# Minibinder substitutions against a Bacillaceae ankyrin repeat protein

The target was an ankyrin repeat domain-containing protein from Bacillaceae.

Target sequence: MDYLKLLRAENVSGLDEYLETHDVNEEINEQSLLYWAVYENNFAFTQRLIHHGVNINKKDKLGRTALHIACYFGFYDIAELLLQHHAIADDTCFERASKGWDGHYQSEVIDLLREYVQ

Starting binder: SMTVKEFEEKLAERLAEVVEKELPGKSKEEREKIKALLKEQVASELDFTGNNPEIASIFYKKRLKKLYAGPEYTGFVNGLVKAIDEVLEEYL

A model of the two together, with the target as the first chain:
């Protein structure tokens, strides 16, 4: 079962089957399942992984989290979902949202992050 | 054989050529800004995928199609996608 293929096909029922036999916190190409789902901007996969108890704040080797990715790409709905489930809004989140993938300041994501900062 | 760094550089060059040939109605200043953005995007897509051109190319093409979705951009986005496919083929 190839997770990245399921992700690209947006096959949610396939994801449920995959998670019956795989650790929700496993890594593929050195990135978590959650990281890949967020990188693809797949809300349904992200939500399903969270409901399966994924480690929301898992860092890759470079210290990056799924929320950092959502902030960089300006994926507001995913960033909100992650924050609602206790993703940590840190300085890197703000840095990523300040100059994102399309070269723009992600003002809506910045405002969202401010609501969750301790 | 082509390194990931050579892939990055060659792809940035080919995307810049597409900007010059296929982007409708833009000033020189606007074209330079778009070329700079595309170059930064190539670097970031490689970085976020662990320097994997095959995986990066799959995701980058999807994002470019969304960024340039208007009908006035059809030739431009097709040119960008073609450039990515061609440089990836040379890398593989």
């Amino acid at each position: 079962m190839d997770y990245l293929k399921l992700l690209r096909a947006e096959n949610v029922s396939g994801l449920d089957e995959y998670l019956e036999t795989h650790d929700v916190n496993e890594e593929i190409n050195e990135q978590s399942l959650l990281y890949w789902a967020v990188y693809e901007n797949n809300f349904a996969f992200t939500q399903r992984l969270i409901h399966h108890g994924v480690n929301i704040n898992k860092k890759d080797k470079l210290g990056r989290t799924a929320l950092h990715i959502a902030c960089y790409f300006g994926f507001y709905d995913i960033a909100e979902l992650l924050l609602q489930h206790h993703a940590i809004a840190d300085d890197t989140c703000f840095e990523r949202a300040s100059k994102g993938w399309d070269g723009h300041y992600q003002s809506e994501v910045i405002d969202l992050l401010r609501e969750y900062v301790q | 054989s082509m390194t990931v760094k050579e892939f990055e550089e060659k792809l940035a060059e080919r995307l810049a050529e597409v900007v010059e040939k296929e982007l409708p109605g833009k000033s020189k200043e606007e074209r330079e800004k778009i070329k700079a953005l595309l170059k930064e995007q190539v670097a970031s897509e490689l970085d976020f995928t662990g320097n994997n051109p095959e995986i990066a190319s799959i995701f980058y093409k999807k994002r470019l199609k969304k960024l340039y979705a208007g009908p006035e951009y059809t030739g431009f986005v097709n040119g960008l996608v073609k450039a990515i496919d061609e440089v990836l083929e040379e890398y593989l």

Nothing was tested at the bench, so the structures and all effects on binding described here are computed predictions.

## 1. Glutamine 41 to methionine, lysine 62 to arginine

The first mutant changed the binder's glutamine 41 to methionine and lysine 62 to arginine, and predicted binding was far weaker than for the starting design. It could not be placed reliably on the target. Gln41, in binder helix 2, had rested against the target's Trp101 and hydrogen-bonded to its backbone, while Lys62, in helix 3, had formed a salt bridge with target Glu40. Arginine keeps the positive charge, but methionine lacks glutamine's amide, making the lost hydrogen bond a plausible, unproven cause. The starting design remained the incumbent.

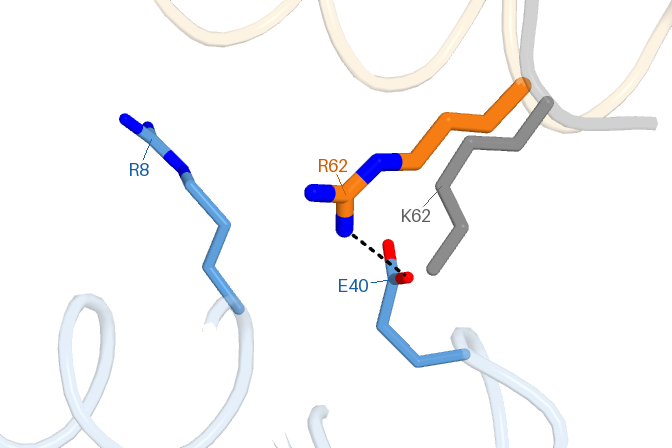
Lysine 62 to arginine near target Arg8 and Glu40, with the old side chain in gray, the new one in orange and target residues in blue. These views use one predicted model apiece and draw its polar contacts as dashes; the description keeps to bonds found in a majority of the models.

## 2. Phenylalanine 59 to methionine, arginine 63 to lysine

With phenylalanine 59 changed to methionine and arginine 63 to lysine, both in helix 3, predicted binding was essentially unchanged. Met59 still touched the target's Tyr39 and Glu40 but no longer Trp36. Lys63 stayed against target Phe73 and Trp101, giving up the arginine's packing and hydrogen bonding with Tyr39, and the salt bridge from binder Lys62 also disappeared. Either these contacts contributed little or something offset their loss. Neither substitution was kept.

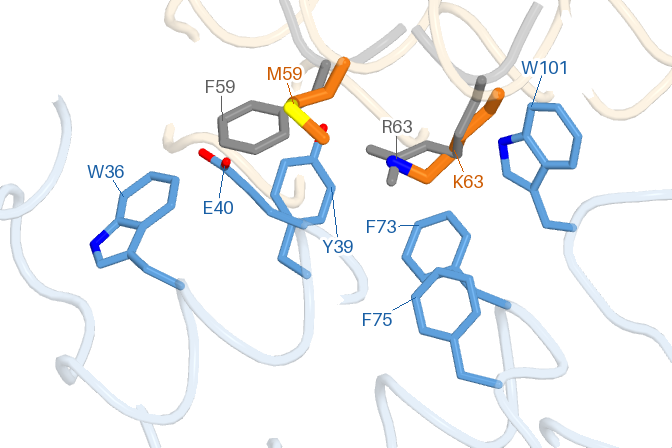
Phenylalanine 59 to methionine and arginine 63 to lysine, with target Trp36, Tyr39, Glu40, Phe73 and Trp101.

## 3. Glutamate 45 to tyrosine, arginine 63 to phenylalanine

Changing glutamate 45 to tyrosine and arginine 63 to phenylalanine made predicted binding much weaker, and no trustworthy complex emerged. From helix 2, Glu45 had hydrogen-bonded to the target's Tyr39 and Trp101. Arg63 had reached those same residues, and Phe73, from helix 3. Although this target patch is aromatic, it offers hydrogen-bonding groups too, and bulky rings may have crowded it while leaving those groups unsatisfied. The incumbent stood.

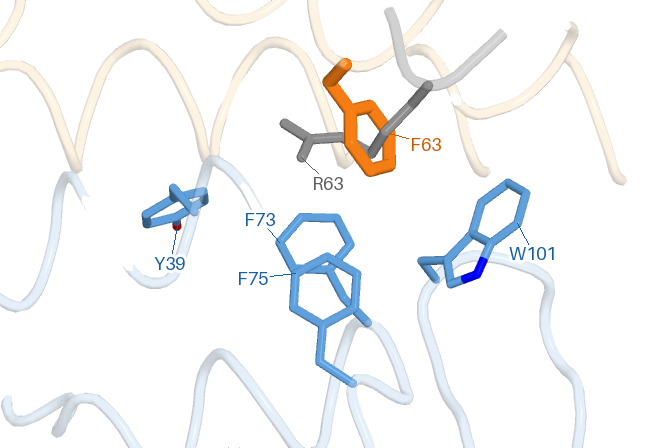
Arginine 63 to phenylalanine beside target Tyr39, Phe73, Phe75 and Trp101.

## 4. Glycine 50 to glutamine, tyrosine 60 to phenylalanine

Glycine 50 to glutamine, together with tyrosine 60 to phenylalanine, gave stronger predicted binding. Gly50, in the loop after helix 2, had made no persistent contact, whereas the glutamine reached the target's Gln31. In helix 3, Phe60 lay against target Trp101 as the tyrosine had, so that packing did not need the hydroxyl. The added loop contact is an appealing explanation, but neither change was tested alone. This mutant became the incumbent.

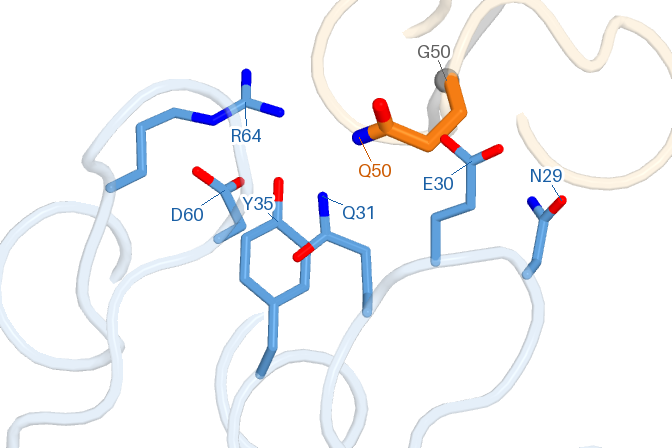
Glycine 50 to glutamine near target Asn29, Glu30, Gln31 and Tyr35.

## 5. Phenylalanine 48 to leucine

A lone substitution in helix 2, phenylalanine 48 to leucine, strengthened predicted binding again. The phenylalanine had sat among the target's Tyr39, Arg64, Ile69, Tyr72 and Phe73, its backbone hydrogen-bonded to Tyr35. Leucine kept all of this except the contact with Ile69. The gain belonged to this substitution, yet no new contact accounted for it. Perhaps the smaller, more adaptable hydrophobic side chain settled more comfortably among the rings. Leu48 was carried forward.

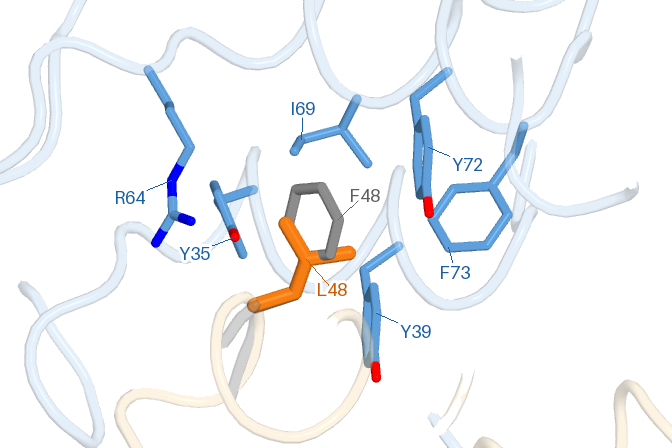
Phenylalanine 48 to leucine among target Tyr35, Tyr39, Arg64, Ile69, Tyr72 and Phe73.

## 6. Isoleucine 55 to glutamate, lysine 62 to arginine

Predicted binding was far weaker when isoleucine 55 went to glutamate and lysine 62 to arginine. The binder adopted a different pose, in which neither helix 3 position held on to the target. Ile55 had packed against the target's Asn29 and Trp36, and Lys62 had paired with its Glu40. Burying a carboxylate against a tryptophan is generally costly, which could explain the shift. However, Arg62 had also been present in mutant 1 and could not be cleared. Both substitutions were discarded.

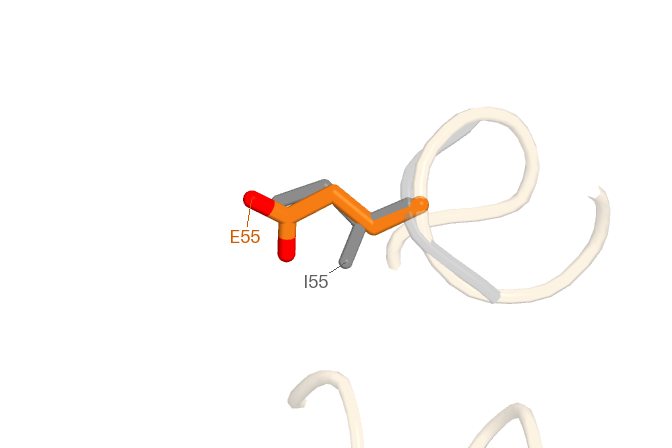
Isoleucine 55 to glutamate, with the old binder superimposed on the new pose and no target residue near enough to draw.

## 7. Isoleucine 58 to tyrosine, phenylalanine 59 to valine

The next mutant combined isoleucine 58 to tyrosine with phenylalanine 59 to valine, and its predicted binding was stronger. These helix 3 neighbors kept their target partners, Arg8 for position 58 and Tyr39 and Glu40 for position 59. Elsewhere, binder Glu45 gained packing against target Tyr39, while binder Ile55 left target Asn29 and binder Lys62 lost its salt bridge.

A tyrosine ring can interact favorably with an arginine, and the smaller valine may have let the binder settle closer around the target's Tyr39. Their separate contributions were unresolved, and the pair entered the incumbent together.

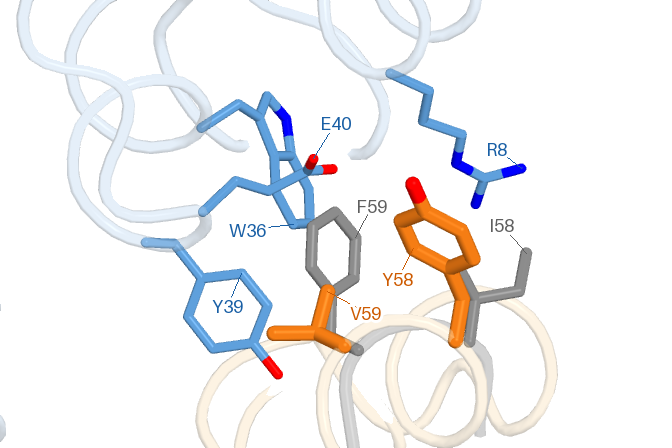
Isoleucine 58 to tyrosine and phenylalanine 59 to valine, with target Arg8, Trp36, Tyr39 and Glu40.

## 8. Glycine 79 to alanine

Glycine 79 to alanine left predicted binding about where it was. This position, in binder helix 4, had no lasting contact with the target before or after. Alanine usually suits a helix better than glycine, but any such benefit did not show here, and the glycine stayed.

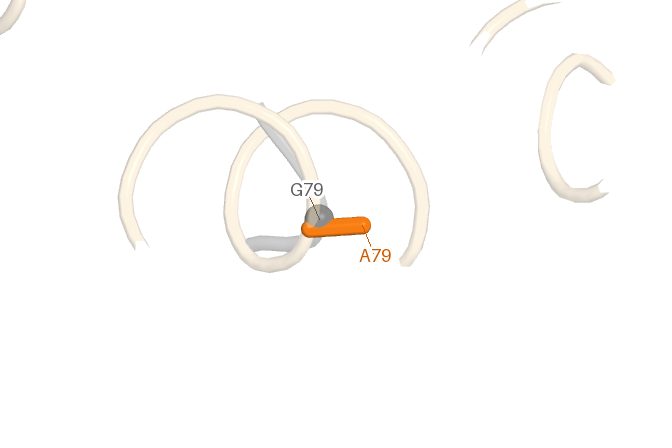
Glycine 79 to alanine, with no target residue within drawing range.

## 9. Leucine 48 to proline, arginine 63 to lysine

Leucine 48 to proline, paired with arginine 63 to lysine, sharply weakened predicted binding and left the binder's placement uncertain. Leu48 had supplied packing among the target's aromatic residues and the backbone hydrogen bond to Tyr35. Arg63 had bonded to the backbone of target Tyr39 and leaned on Phe73 and Trp101. Since Lys63 had been tolerated in mutant 2, albeit in another background, suspicion fell mainly on the proline, which lacks a backbone NH and could distort helix 2. The incumbent was retained.

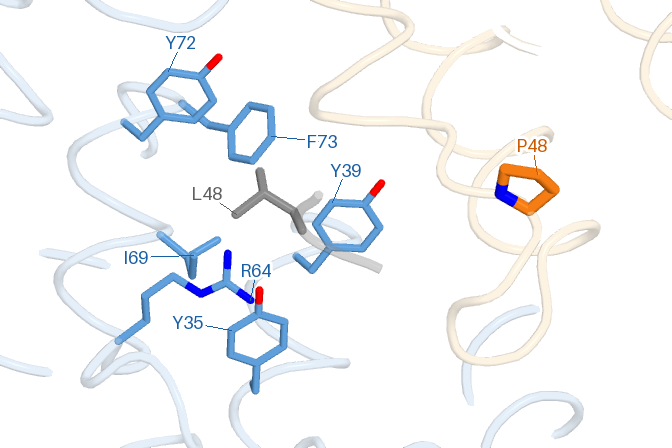
Leucine 48 to proline, overlaid on the earlier design's pose, with target Tyr35, Tyr39, Arg64, Tyr72 and Phe73.

## 10. Glutamate 40 to tryptophan, glutamine 41 to tyrosine

After the binder's glutamate 40 was changed to tryptophan and glutamine 41 to tyrosine, predicted binding was much weaker. No dependable pose was found. Binder Glu40 had only grazed target Lys99 in the incumbent, whereas Gln41 still packed against Trp101 and bonded to its backbone. Adjacent large rings may not have fitted beside that target loop. As in mutant 1, losing Gln41 coincided with losing the pose, though again with a second substitution present. Neither change was adopted.

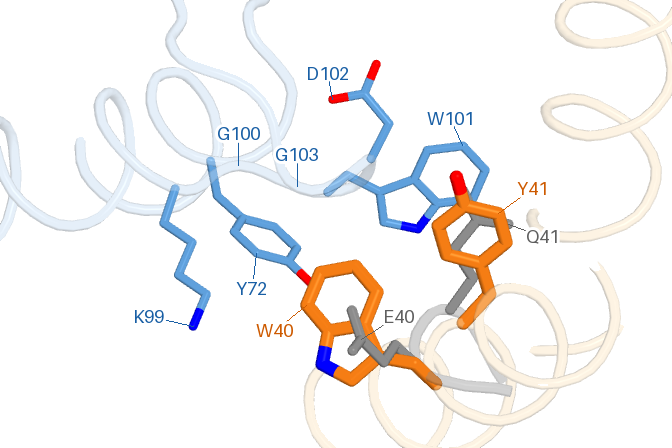
Glutamate 40 to tryptophan and glutamine 41 to tyrosine, beside target Tyr72 and the loop from Lys99 to Gly103.

## 11. Aspartate 47 to proline, leucine 48 to isoleucine

Aspartate 47 to proline with leucine 48 to isoleucine produced far weaker predicted binding and no credible docked structure. Asp47 had formed a salt bridge with the target's Arg64, which proline cannot do. Proline and the β-branched isoleucine are also less favorable in a helix than the residues they replaced, so together they may have disturbed the stretch of helix 2 that meets target Tyr35, Tyr39, Tyr72 and Phe73. The incumbent held, and isoleucine's own effect remained unknown.

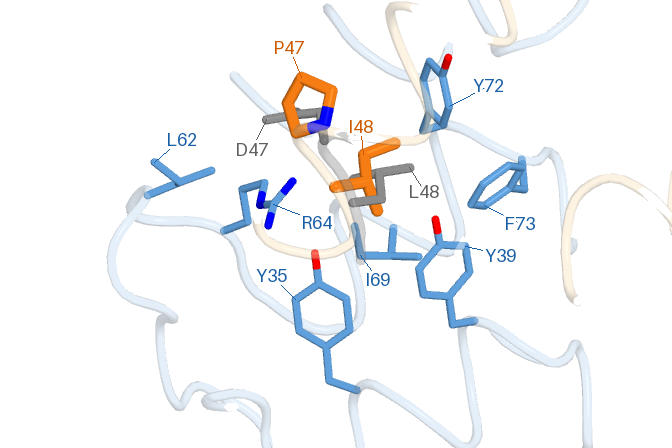
Aspartate 47 to proline and leucine 48 to isoleucine, with target Tyr35, Tyr39, Arg64, Tyr72 and Phe73.

## 12. Threonine 49 to serine, leucine 88 to tyrosine

Predicted binding became stronger with threonine 49 to serine and leucine 88 to tyrosine. In helix 2, Ser49 kept the threonine's contact with target Tyr39 but not with Trp36. Position 88, in helix 4, stayed off the interface. Binder Glu45 gained a hydrogen bond from its backbone to target Tyr39 and packing against Phe73, and binder Gln50 now hydrogen-bonded to target Gln31. Binder Ser44, meanwhile, stopped packing against target Tyr72.

Removing a methyl group may have let helix 2 reseat, although an indirect effect of Tyr88 could not be excluded. Both passed into the new incumbent.

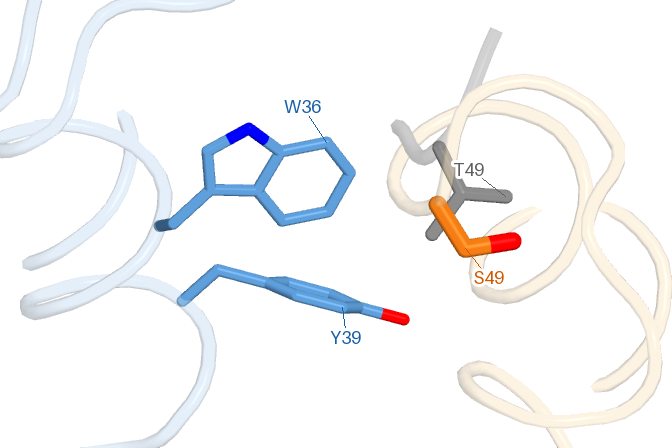
Threonine 49 to serine next to target Trp36 and Tyr39.

## 13. Glutamate 54 to tyrosine, lysine 62 to tyrosine

Substituting glutamate 54 to tyrosine and lysine 62 to tyrosine, both in helix 3, left predicted binding far weaker. Glu54 had only brushed the target's Arg8, and Lys62 its Glu10 and Glu40. The tyrosines made more definite contacts, Tyr54 lying against target Arg8 and Tyr62 hydrogen-bonding to Asn41 and packing against Phe75. However, binder Glu45 lost its packing with target Tyr39.

Both original residues had faced opposite charges, so the mutant may have traded useful electrostatic attraction and a good central fit for peripheral contacts. It was set aside.

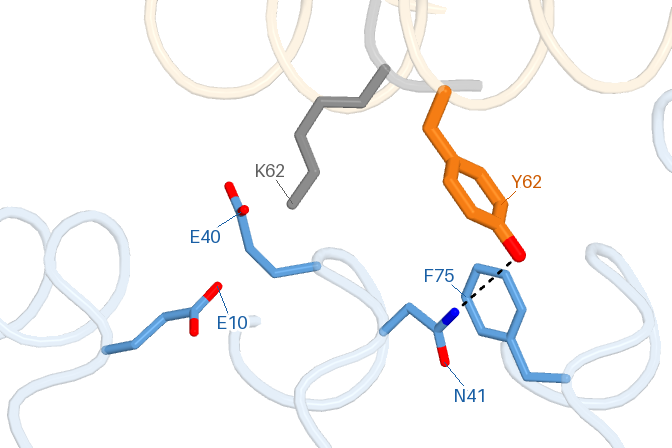
Lysine 62 to tyrosine near target Glu10, Glu40, Asn41 and Phe75.

## 14. Leucine 48 to alanine, phenylalanine 60 to methionine

Leucine 48 to alanine plus phenylalanine 60 to methionine weakened predicted binding greatly. Ala48 preserved the backbone hydrogen bond to target Tyr35 and the contact with Tyr39, but fell short of Tyr72 and Phe73. Met60 did not maintain the phenylalanine's packing against target Trp101. Either loss of hydrophobic contact could have been responsible. Alongside mutant 5, this suggested that position 48 benefited from shrinking only so far. The incumbent was unchanged.

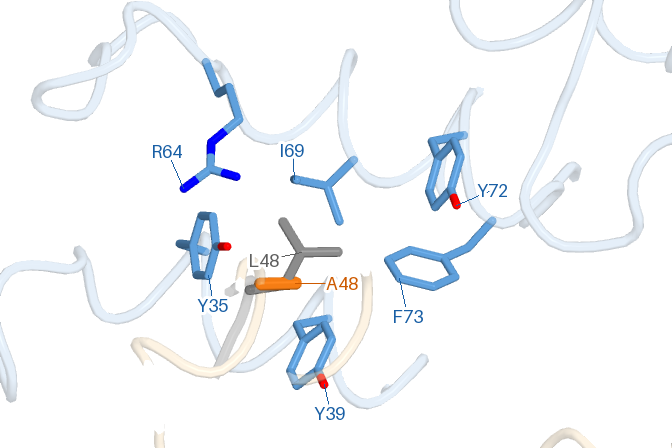
Leucine 48 to alanine among target Tyr35, Tyr39, Tyr72 and Phe73.

## 15. Aspartate 47 to glutamate, valine 59 to phenylalanine

With aspartate 47 to glutamate and valine 59 to phenylalanine, predicted binding was much weaker. Glu47 retained the salt bridge to target Arg64, and Phe59 touched target Tyr39 and Glu40 as valine had. Salt bridges returned between binder Glu40 and target Lys99 and between binder Lys62 and target Glu40, as did a hydrogen bond from binder Arg63 to target Tyr39. But binder Glu45 lost its packing with target Tyr39 and Phe73, and binder Ser49 came away from Tyr39.

This partly mirrored mutant 7 and hinted that close packing around Tyr39 mattered more than outlying salt bridges, though the longer Glu47 might also have displaced helix 2. Neither substitution was retained.

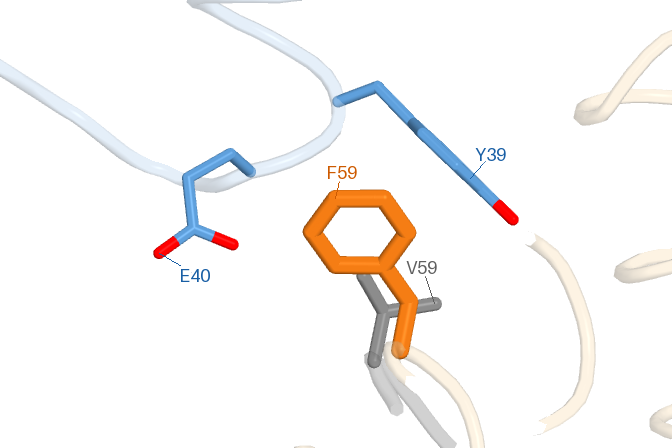
Valine 59 to phenylalanine beside target Tyr39 and Glu40.

## 16. Serine 44 to lysine, isoleucine 55 to glutamate

Serine 44 to lysine and isoleucine 55 to glutamate together gave far weaker predicted binding, without a convincing pose. Ser44, in helix 2, had hydrogen-bonded to the target's Tyr72, where a long lysine might not fit. Ile55 had covered target Trp36 and Tyr39. Glu55 had now accompanied a large loss with two different partners, supporting the inference that this surface disfavors a negative charge. The incumbent stayed in place.

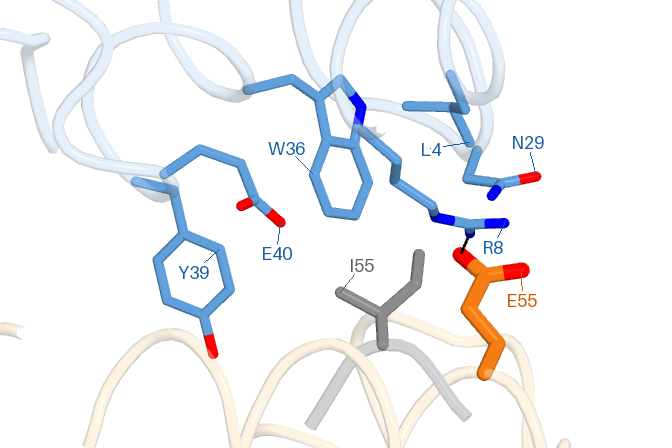
Isoleucine 55 to glutamate near target Arg8, Asn29, Trp36 and Tyr39.

## The final design

Mutant 12 was the best overall, with far stronger predicted binding than the starting design and a confidently modelled interface. It carried Leu48, Ser49, Gln50, Tyr58, Val59, Phe60 and Tyr88.

Final binder: SMTVKEFEEKLAERLAEVVEKELPGKSKEEREKIKALLKEQVASELDLSQNNPEIASYVFKKRLKKLYAGPEYTGFVNGLVKAIDEVYEEYL

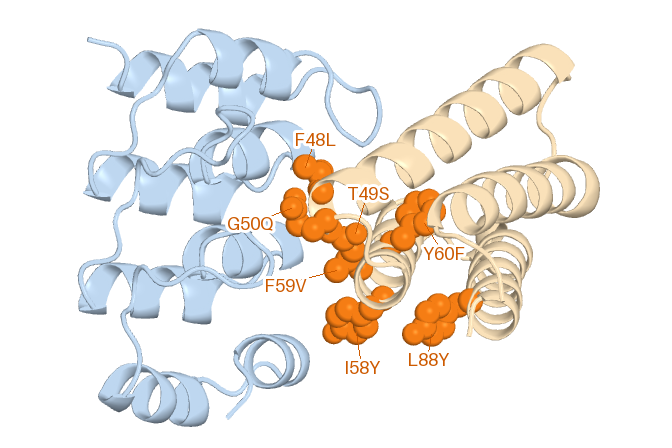
The whole final complex, with the target in pale blue, the binder in pale orange and side chains differing from the start as orange spheres.

## What the predictions favor

The predictions favored a close fit of binder helices 2 and 3 around the target's Tyr39 and its aromatic neighbors. That meant a medium-sized hydrophobic residue at binder position 48, with leucine preferred to phenylalanine, against target Tyr39, Tyr72 and Phe73. Nonpolar Ile55 covered target Trp36 and Tyr39, while binder Phe60 and Leu67 lay against target Trp101. Compact side chains at binder positions 49 and 59, and a tyrosine at 58 facing target Arg8, accompanied gains, although each arrived with another substitution.

The favored design also supplied polar partners: binder Gln41 for the backbone of target Trp101, Ser44 for target Tyr72, Glu45 for target Tyr39 and Trp101, Asp47 for target Arg64, and Gln50 for target Gln31. A long basic residue at binder position 63 lay against target Phe73 and Trp101.

Judging from paired substitutions, the changes to avoid in the binder were proline at 47 or 48, alanine at 48 together with loss of the ring at 60, glutamate at 55, and replacement of Gln41 or Lys62. Large side chains in place of the polar residues at 44, 45 and 63 also accompanied heavy predicted losses. New contacts at the rim did not rescue mutants whose packing around the target's Tyr39 had loosened.